Interviewer: The target is a perlucin-like protein from Veneridae.

Target sequence: MFNVNKALVFASVLCVFVEGGCPPGWLSHASSCYLFSHDTEEWIGALNICRELGGQLIEIEDADEDNYILSQARNINKSFWIALSDLQLEGTWVWMNSKAQLVQGAYSNWRPGQPDNSGGDENCANLEDSFHMKWNDLSCHTVQNYICERPNEDTDIVG

Starting minibinder: QRYVKYLKKLIRELKKVKKEVKGDPELLKKAEELIKELEEVLKTGGSKYSDEEILRILYLAFSFIEDVKEALEKEEEEKQ

Computed backbone of the complex, before any changes:
């Protein structure tokens, strides 16, 4: 006995779209997913929120990634926190998650003359809108937008 | 105090981490030291610490928690 007359009117249409193996609201590029925040935080707050979303504050490893970020940030007119700081040891810039030290020869995109640590309390780095998204050191207490990054699960299959 | 939310969160997370690393004396000692520092900042309302000192303590606590989390995940993968 088949009951084919049942019509379900109550389906809650919560359409969760996964784009390119990334969570809703995240953009896919290469092996990563990126979230450009609409809210603002101090550096430590941005770091915490990206962790809570299952990712990390962005770590920029090469020119391809940096150029992609610039292409997406174009015309937003916002500065964005990145995971680079010298909070652990003044003058020694380290990516928070990989623990990679930014040594001579590593990829960087500092604006000219940076980092200069004027006043001794500019221990965090951002992508600075007024310098065409080049890296700038500034106070970690500044409230800004931020970019979260997480692995793209679809690229894990290809290996 | 502007960091109370993070101080309380990190103390709570570090107390969980303590249970997971109690078989490793060095990691246990580091977890206990971080909890003590965070609790002192919370107790004093930060009056004995500059904002930069508090931020560095928070940074080190987040970093340590991530290091332990990654180490435990690696152990689990190696058992498979």
């Amino acid at each position: 006995m088949f009951n084919v007359n049942k019509a379900l009117v109550f389906a809650s249409v919560l359409c969760v779209f996964v784009e390119g193996g990334c969570p809703p609201g995240w953009l896919s590029h290469a092996s990563s997913c990126y979230l450009f925040s609409h809210d603002t935080e101090e550096w430590i707050g941005a770091l915490n929120i990206c962790r809570e979303l299952g990712g990390q504050l962005i770590e920029i490893e090469d020119a391809d990634e940096d150029n992609y970020i610039l292409s997406q940030a174009r015309n937003i007119n916002k500065s964005f926190w990145i995971a680079l700081s010298d909070l652990q040891l003044e003058g020694t810039w380290v990516w928070m998650n990989s623990k990679a030290q930014l040594v001579q020869g590593a990829y960087s995109n500092w604006r000219p003359g940076q980092p200069d640590n004027s006043g001794g309390d500019e221990n965090c780095a951002n992508l600075e809108d007024s310098f065409h998204m080049k890296w700038n050191d500034l106070s970690c207490h500044t409230v800004q937008n931020y970019i979260c990054e997480r692995p793209n699960e679809d690229t894990d299959i290809v290996g | 105090q502007r960091y109370v939310k993070y101080l309380k969160k990190l103390i709570r997370e570090l107390k969980k981490v303590k249970k997971e690393v109690k078989g490793d004396p060095e990691l246990l000692k580091k977890a206990e030291e971080l909890i003590k520092e965070l609790e002192e900042v919370l107790k004093t309302g930060g009056s004995k610490y500059s904002d930069e000192e508090i931020l560095r303590i928070l940074y080190l606590a987040f970093s340590f928690i991530e290091d332990v989390k990654e180490a435990l995940e690696k152990e689990e993968e190696e058992k498979q």

Designer: All structures and binding outcomes here are computed, with nothing measured.

Interviewer: What happens when the binder gets R56K and Y59E?

Designer: Predicted binding is far weaker, so the starting design remains the current lead. In helix 3, Y59 lies against the target's W43, L87 and M96. Glutamate hydrogen-bonds to the target's S85 and Q88 but loses M96, while K56 keeps a hydrogen bond to Q88. Burying a charge in that greasy patch is a plausible cost, though the two mutations aren't separated.

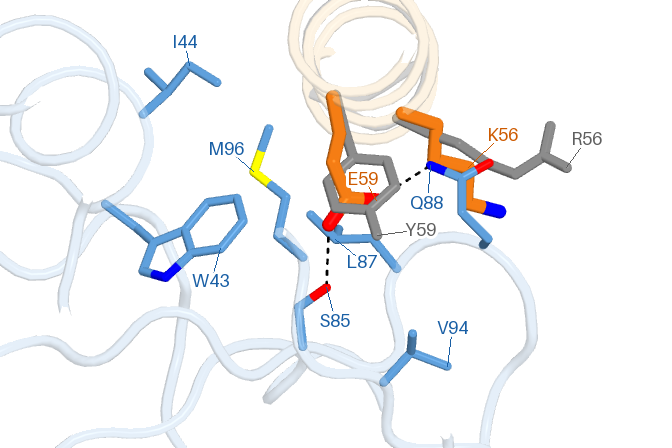
Binder mutations Y59E and R56K near the target's W43, L87, Q88 and M96, with old side chains gray, new ones orange and target residues blue. In every panel, a dashed line is a polar contact in that particular model; only those that persist from model to model count as bonds in the text.

Interviewer: How about D51Y with S63F?

Designer: That mutant underperforms badly in silico, with no reliable placement on the target. Originally the binder's D51 only grazes the target's H141, and its small S63 sits against the target's M96. A phenyl ring may not fit there, but I have no new contacts to confirm it.

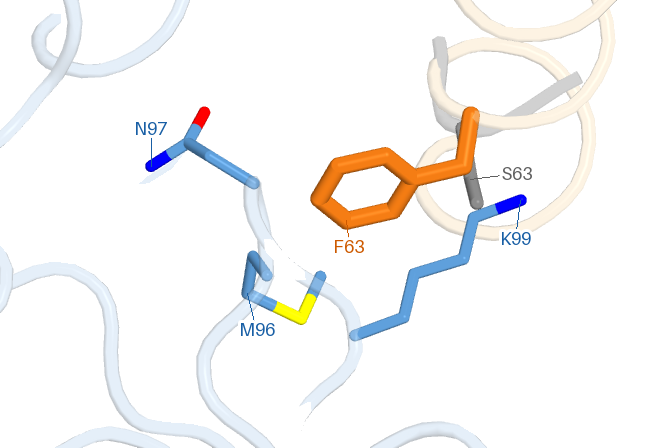
Binder mutation S63F beside the target's M96, N97 and K99.

Interviewer: And E13Q with L34A?

Designer: Predicted binding is weaker. In helix 1, the binder's salt bridge from E13 to the target's R51 becomes a neutral hydrogen bond, probably a poorer match for arginine. Position 34 in helix 2 makes no lasting target contact either way, although alanine could loosen the binder's own packing.

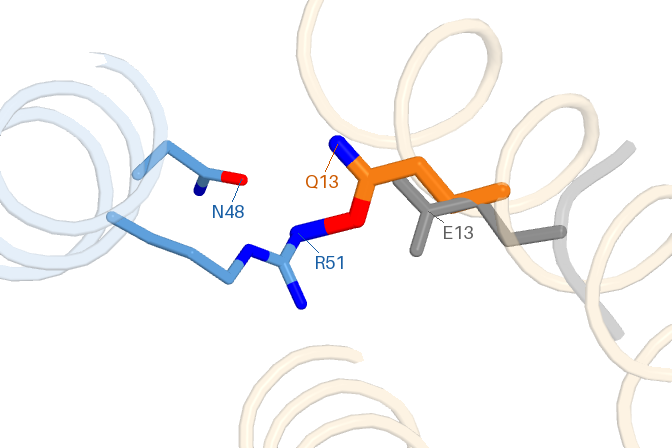
Binder mutation E13Q with the target's N48 and R51.

Interviewer: What do R2K and K69E do?

Designer: They outperform the start in silico, and this mutant becomes the current lead. In the binder's opening loop, K2 keeps the salt bridge to the target's E42 but drops the hydrogen bond to H141. In helix 3, K69 has no stable partner, whereas E69 pairs with the target's R51. That added charge pairing is my likeliest explanation, though neither mutation appears alone.

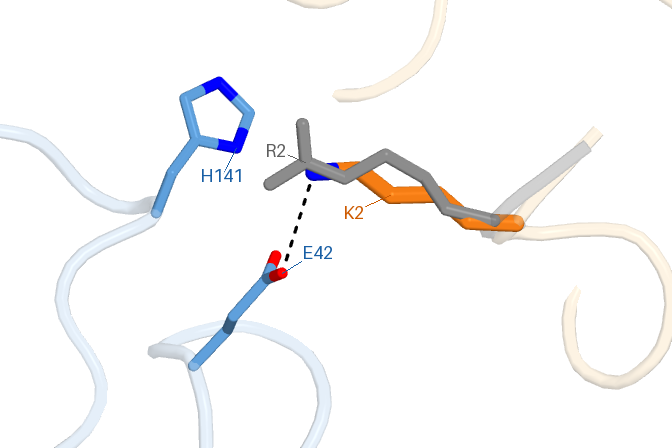
Binder mutation R2K near the target's E42 and H141.

Interviewer: On that background, what about L10Y and D51E?

Designer: Predicted binding is essentially unchanged, so neither is kept. Unlike leucine, the binder's Y10 reaches the target's N48, resting against it and forming a hydrogen bond, and the longer E51 leans on the target's H141. Meanwhile the binder's L58 and F62 lose the target's I44, so gains and losses may cancel.

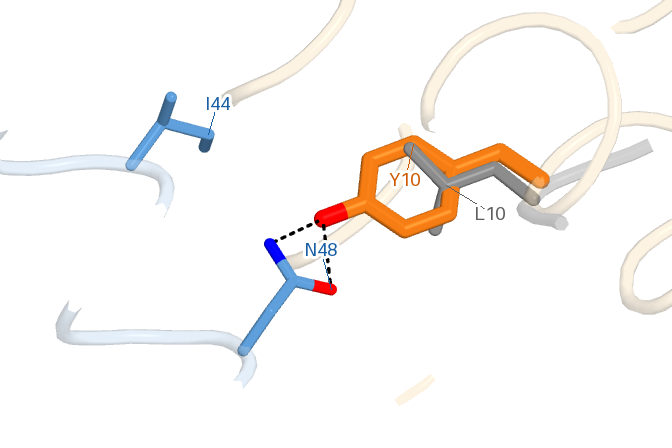
Binder mutation L10Y with the target's I44 and N48.

Interviewer: Suppose the binder takes F62L and E66W.

Designer: It underperforms the current lead in silico. F62 spans the target's I44, L47, N48 and R51; leucine gives up I44 and N48 while picking up M96. E66, which in this lead hydrogen-bonds to the target's N97, becomes a bulky ring against R51, Q56 and N97. Reduced coverage of the target's helix or the lost hydrogen bond could be responsible.

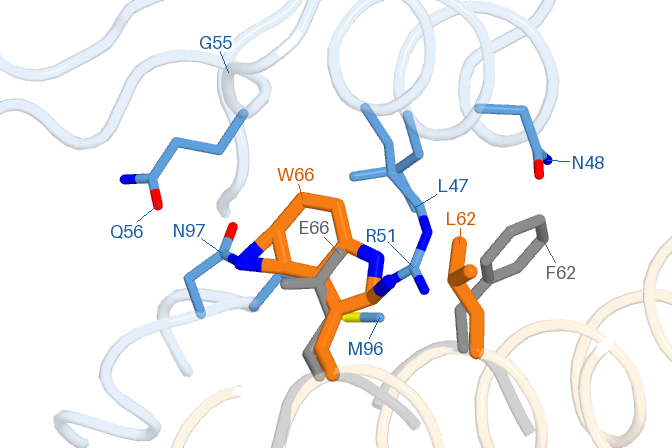
Binder mutations F62L and E66W among the target's L47, N48, R51, M96 and N97.

Interviewer: What comes of L55G with E69Y?

Designer: Predicted binding is much weaker, and the model cannot settle on a bound arrangement. The binder's L55 normally nestles among the target's I44, L87 and C140. Glycine removes that side chain and tends to destabilize helices, while tyrosine at 69 removes the charge that pairs with the target's R51. Either could hurt.

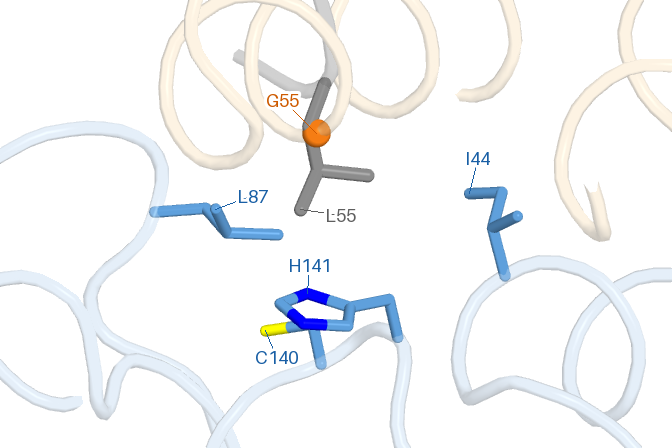
Binder mutation L55G facing the target's I44, L87, C140 and H141.

Interviewer: And L10Y together with E66L?

Designer: Predicted binding is stronger, making this the current lead. The binder's Y10 again engages the target's N48. L66 trades a hydrogen bond to the target's N97 for packing against M96 and N97, and the binder's F62 also reaches M96, while S63 gains a backbone hydrogen bond with the target's K99. Since L10Y brings no gain alongside D51E, I suspect the nonpolar cover over M96 matters, perhaps in combination with Y10.

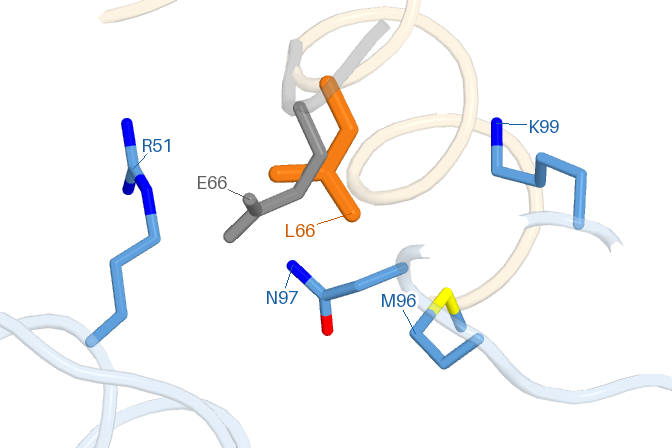
Binder mutation E66L near the target's R51, M96, N97 and K99.

Interviewer: How does the binder respond to D51E and E52D?

Designer: The mutant is level with the current lead in silico, and isn't adopted. Binder position 51 still just brushes the target's H141, and D52 preserves the hydrogen bond that the binder's E52 makes to that histidine. Both swaps keep the charge, and length seems to matter little here.

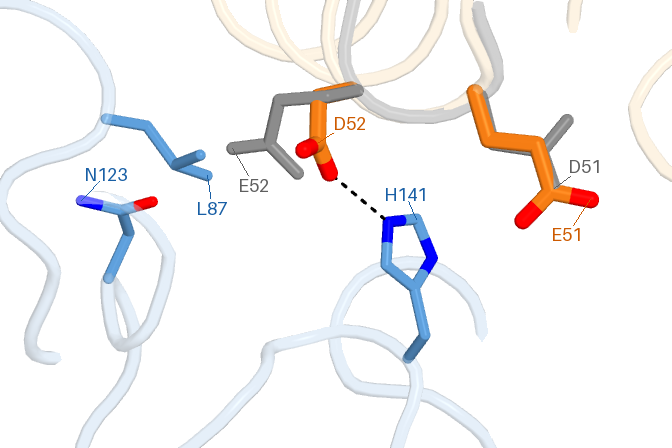
Binder mutations E52D and D51E near the target's L87, N123 and H141.

Interviewer: What if D51E comes with V68A?

Designer: Again, predicted binding hardly moves, and the lead stands. The binder's E51 lies more fully against the target's H141, but its L55 loses that contact, which may offset any benefit. Neither valine nor alanine at binder position 68 holds a target contact.

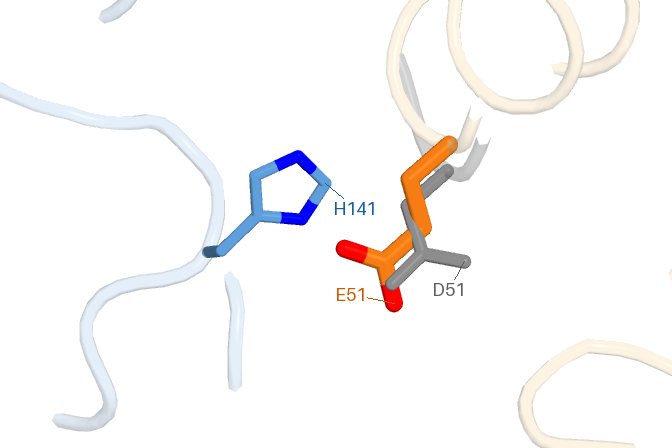
Binder mutation D51E beside the target's H141.

Interviewer: What about R56W and Y59F?

Designer: That pair underperforms in silico. The binder's R56 hydrogen-bonds to the backbone of the target's L87, whereas tryptophan merely rests against Q88. F59 keeps the same target neighbors as tyrosine: W43, L87, Q88 and M96. The lost backbone bond is one candidate, but the missing hydroxyl could also count.

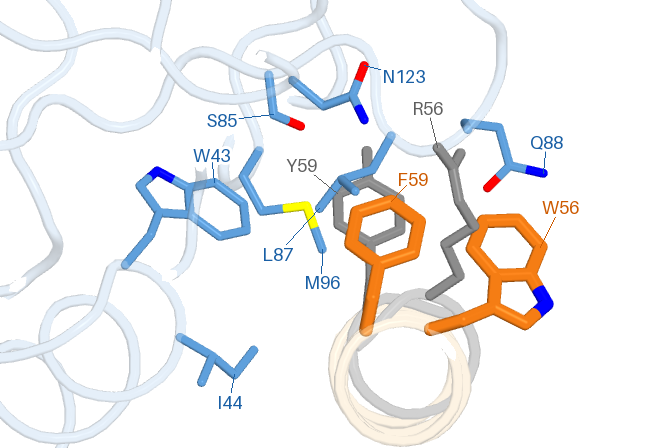
Binder mutations Y59F and R56W around the target's W43, S85, L87, Q88 and M96.

Interviewer: And E52D with F64S?

Designer: There is no appreciable change in predicted binding, so the current lead stays. The binder's D52 again holds the hydrogen bond to the target's H141, and position 64 stays off the target with either side chain. That says little about whether losing a large hydrophobic residue would harm the binder's fold.

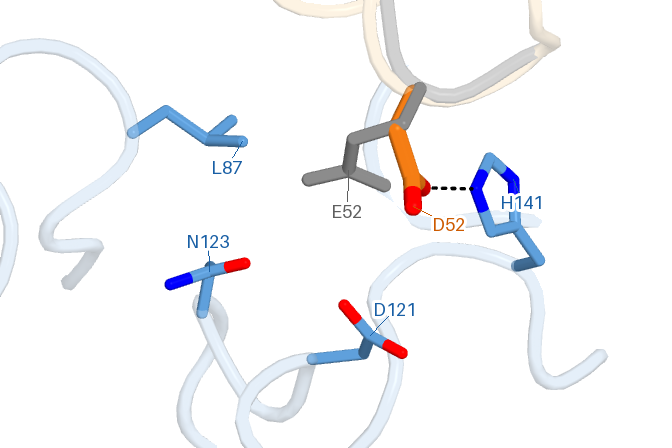
Binder mutation E52D with the target's L87, D121, N123 and H141.

Interviewer: How do L55Q and L66A fare?

Designer: Predicted binding is far weaker. In the current lead, L55 touches the target's I44, L87, C140 and H141; glutamine retains only L87 and C140. Alanine at 66 loses the target's M96 and N97 and only skims R51. Hydrophobic contact shrinks at two places along helix 3, which probably explains the large drop.

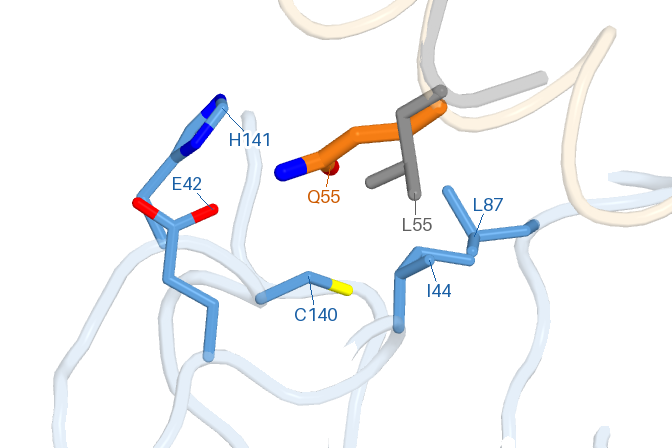
Binder mutation L55Q among the target's E42, I44, L87, C140 and H141.

Interviewer: What happens with D51Y and D67G?

Designer: The mutant underperforms the current lead in silico. The binder's Y51 gains a hydrogen bond to the target's E42 and lies against H141, but its Y3 and L55 lose their packing with that histidine. Glycine at 67 removes the salt bridge to the target's K99 and may soften the helix. This complex still forms with Y51, hinting that S63F is the bigger problem in the earlier pairing, although the backgrounds differ.

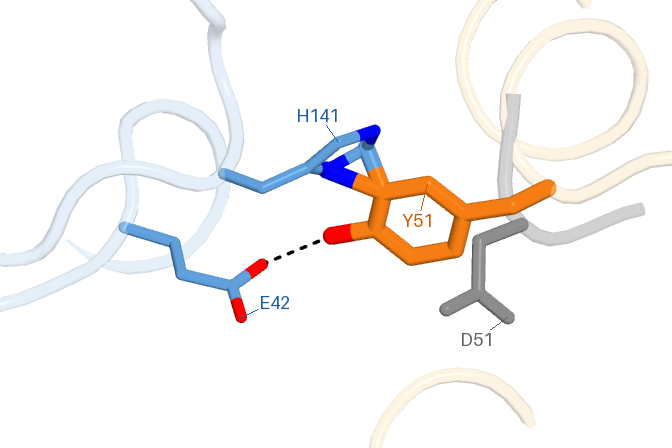
Binder mutation D51Y near the target's E42 and H141.

Interviewer: And E13K with L55Q?

Designer: It underperforms by a wide margin in silico. Lysine at binder position 13 loses the salt bridge to the target's R51, as expected when both are positive. Q55 finds hydrogen bonds to the target's E42 and H141 but leaves I44 and L87. Every mutant replacing L55 falls sharply, which suggests a need for nonpolar bulk there, though each carries a second mutation.

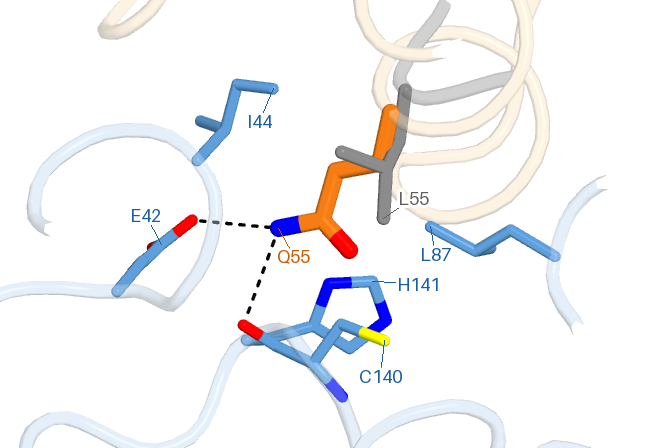
Binder mutation L55Q with the target's E42, I44, L87, C140 and H141.

Interviewer: What do F62W and I65Q give?

Designer: Much weaker predicted binding. The binder's W62 keeps the target's L47 and R51 but exchanges M96 for N48, and Q65 loses isoleucine's faint touch on R51. Elsewhere, the binder's E13 loses its salt bridge to R51, and its Y59 parts from the target's W43. I infer that the larger ring may disturb its neighbors.

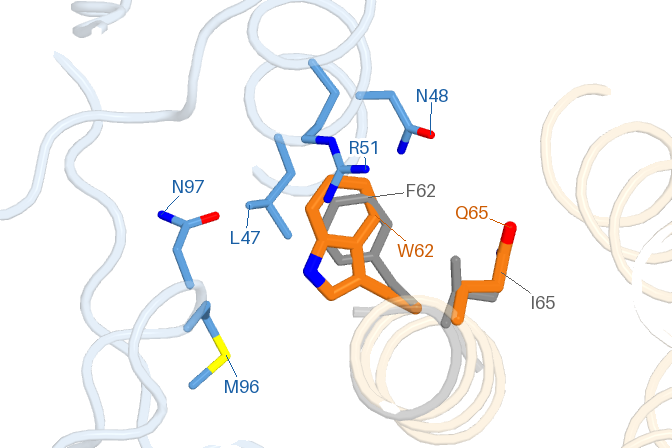
Binder mutations F62W and I65Q near the target's L47, N48, R51, M96 and N97.

Interviewer: How about Y59F with D67N?

Designer: Predicted binding is weaker here. The binder's F59 keeps tyrosine's packing partners, while N67 reduces the salt bridge with the target's K99 to a hydrogen bond, and S63 loses its backbone bond with K99. That fits a preference for an acid at 67. Both Y59F mutants also lose the contact between binder L60 and target Q88, so the hydroxyl may matter indirectly.

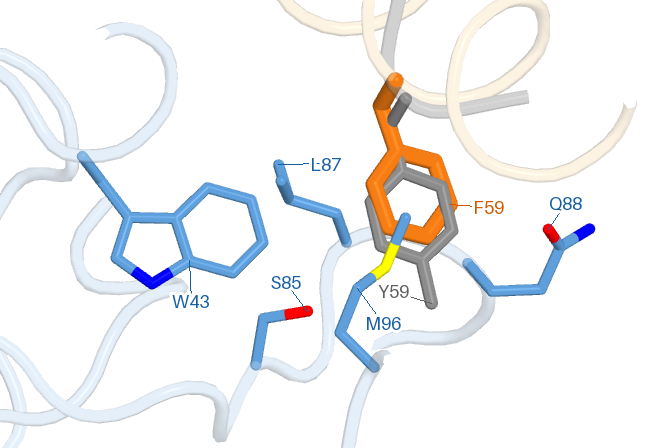
Binder mutation Y59F amid the target's W43, S85, L87, Q88 and M96.

Interviewer: And K2S with Y10L?

Designer: This mutant greatly underperforms in silico. The binder's S2 offers the target's E42 a hydrogen bond in place of a salt bridge, and going back to L10 removes tyrosine's hold on the target's N48. Both losses plausibly contribute, and I can't divide the effect between them.

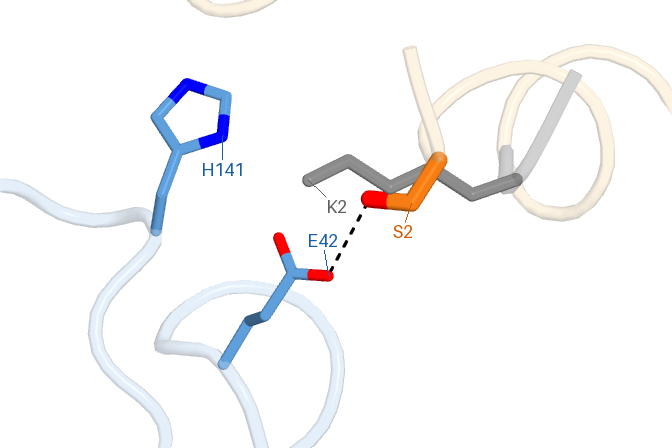
Binder mutation K2S beside the target's E42 and H141.

Interviewer: Which design comes out best overall?

Designer: The one carrying R2K, L10Y, E66L and K69E. Its predicted binding is far stronger than the start's, and its interface is modelled with confidence.

Final sequence: QKYVKYLKKYIRELKKVKKEVKGDPELLKKAEELIKELEEVLKTGGSKYSDEEILRILYLAFSFILDVEEALEKEEEEKQ

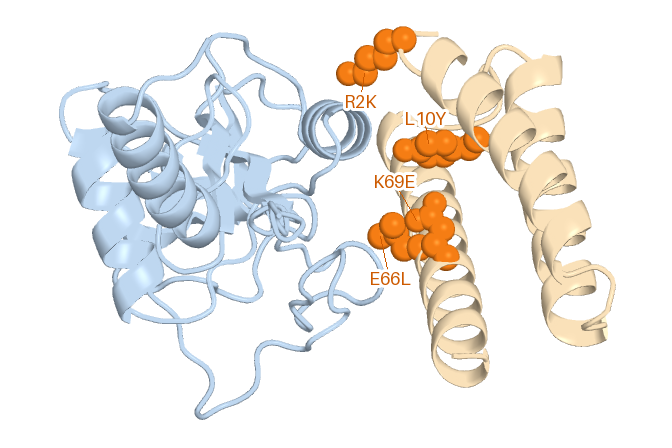
The whole final complex, with the target pale blue, the binder pale orange and side chains that differ from the start as orange spheres.

Interviewer: So what does this target want from a binder?

Designer: With the caution that mutations come in pairs, the predictions favor a hydrophobic face on helix 3. That means leucine at 55 against the target's I44, L87 and C140, tyrosine at 59 against W43, L87 and M96, phenylalanine at 62 against L47, R51 and M96, and leucine at 66 over M96 and N97. Binder tyrosines at 3, 6 and 10 extend the coverage across the target's H141, I44 and N48.

Around that face, they favor complementary charges: binder glutamates at 13 and 69 for the target's R51, aspartate at 67 for K99, and a positive residue at 2 for E42. The binder's R56 adds a hydrogen bond to the target's backbone. Either acid serves at binder positions 51 and 52, and the tested changes at 64 and 68 appear tolerated.

They disfavor glycine or glutamine at binder position 55, replacing Y59, resizing F62, tryptophan or alanine at 66, probably bulk at 63, and neutralizing or reversing the paired charges. In these models, extra hydrogen bonds do not make up for lost hydrophobic packing.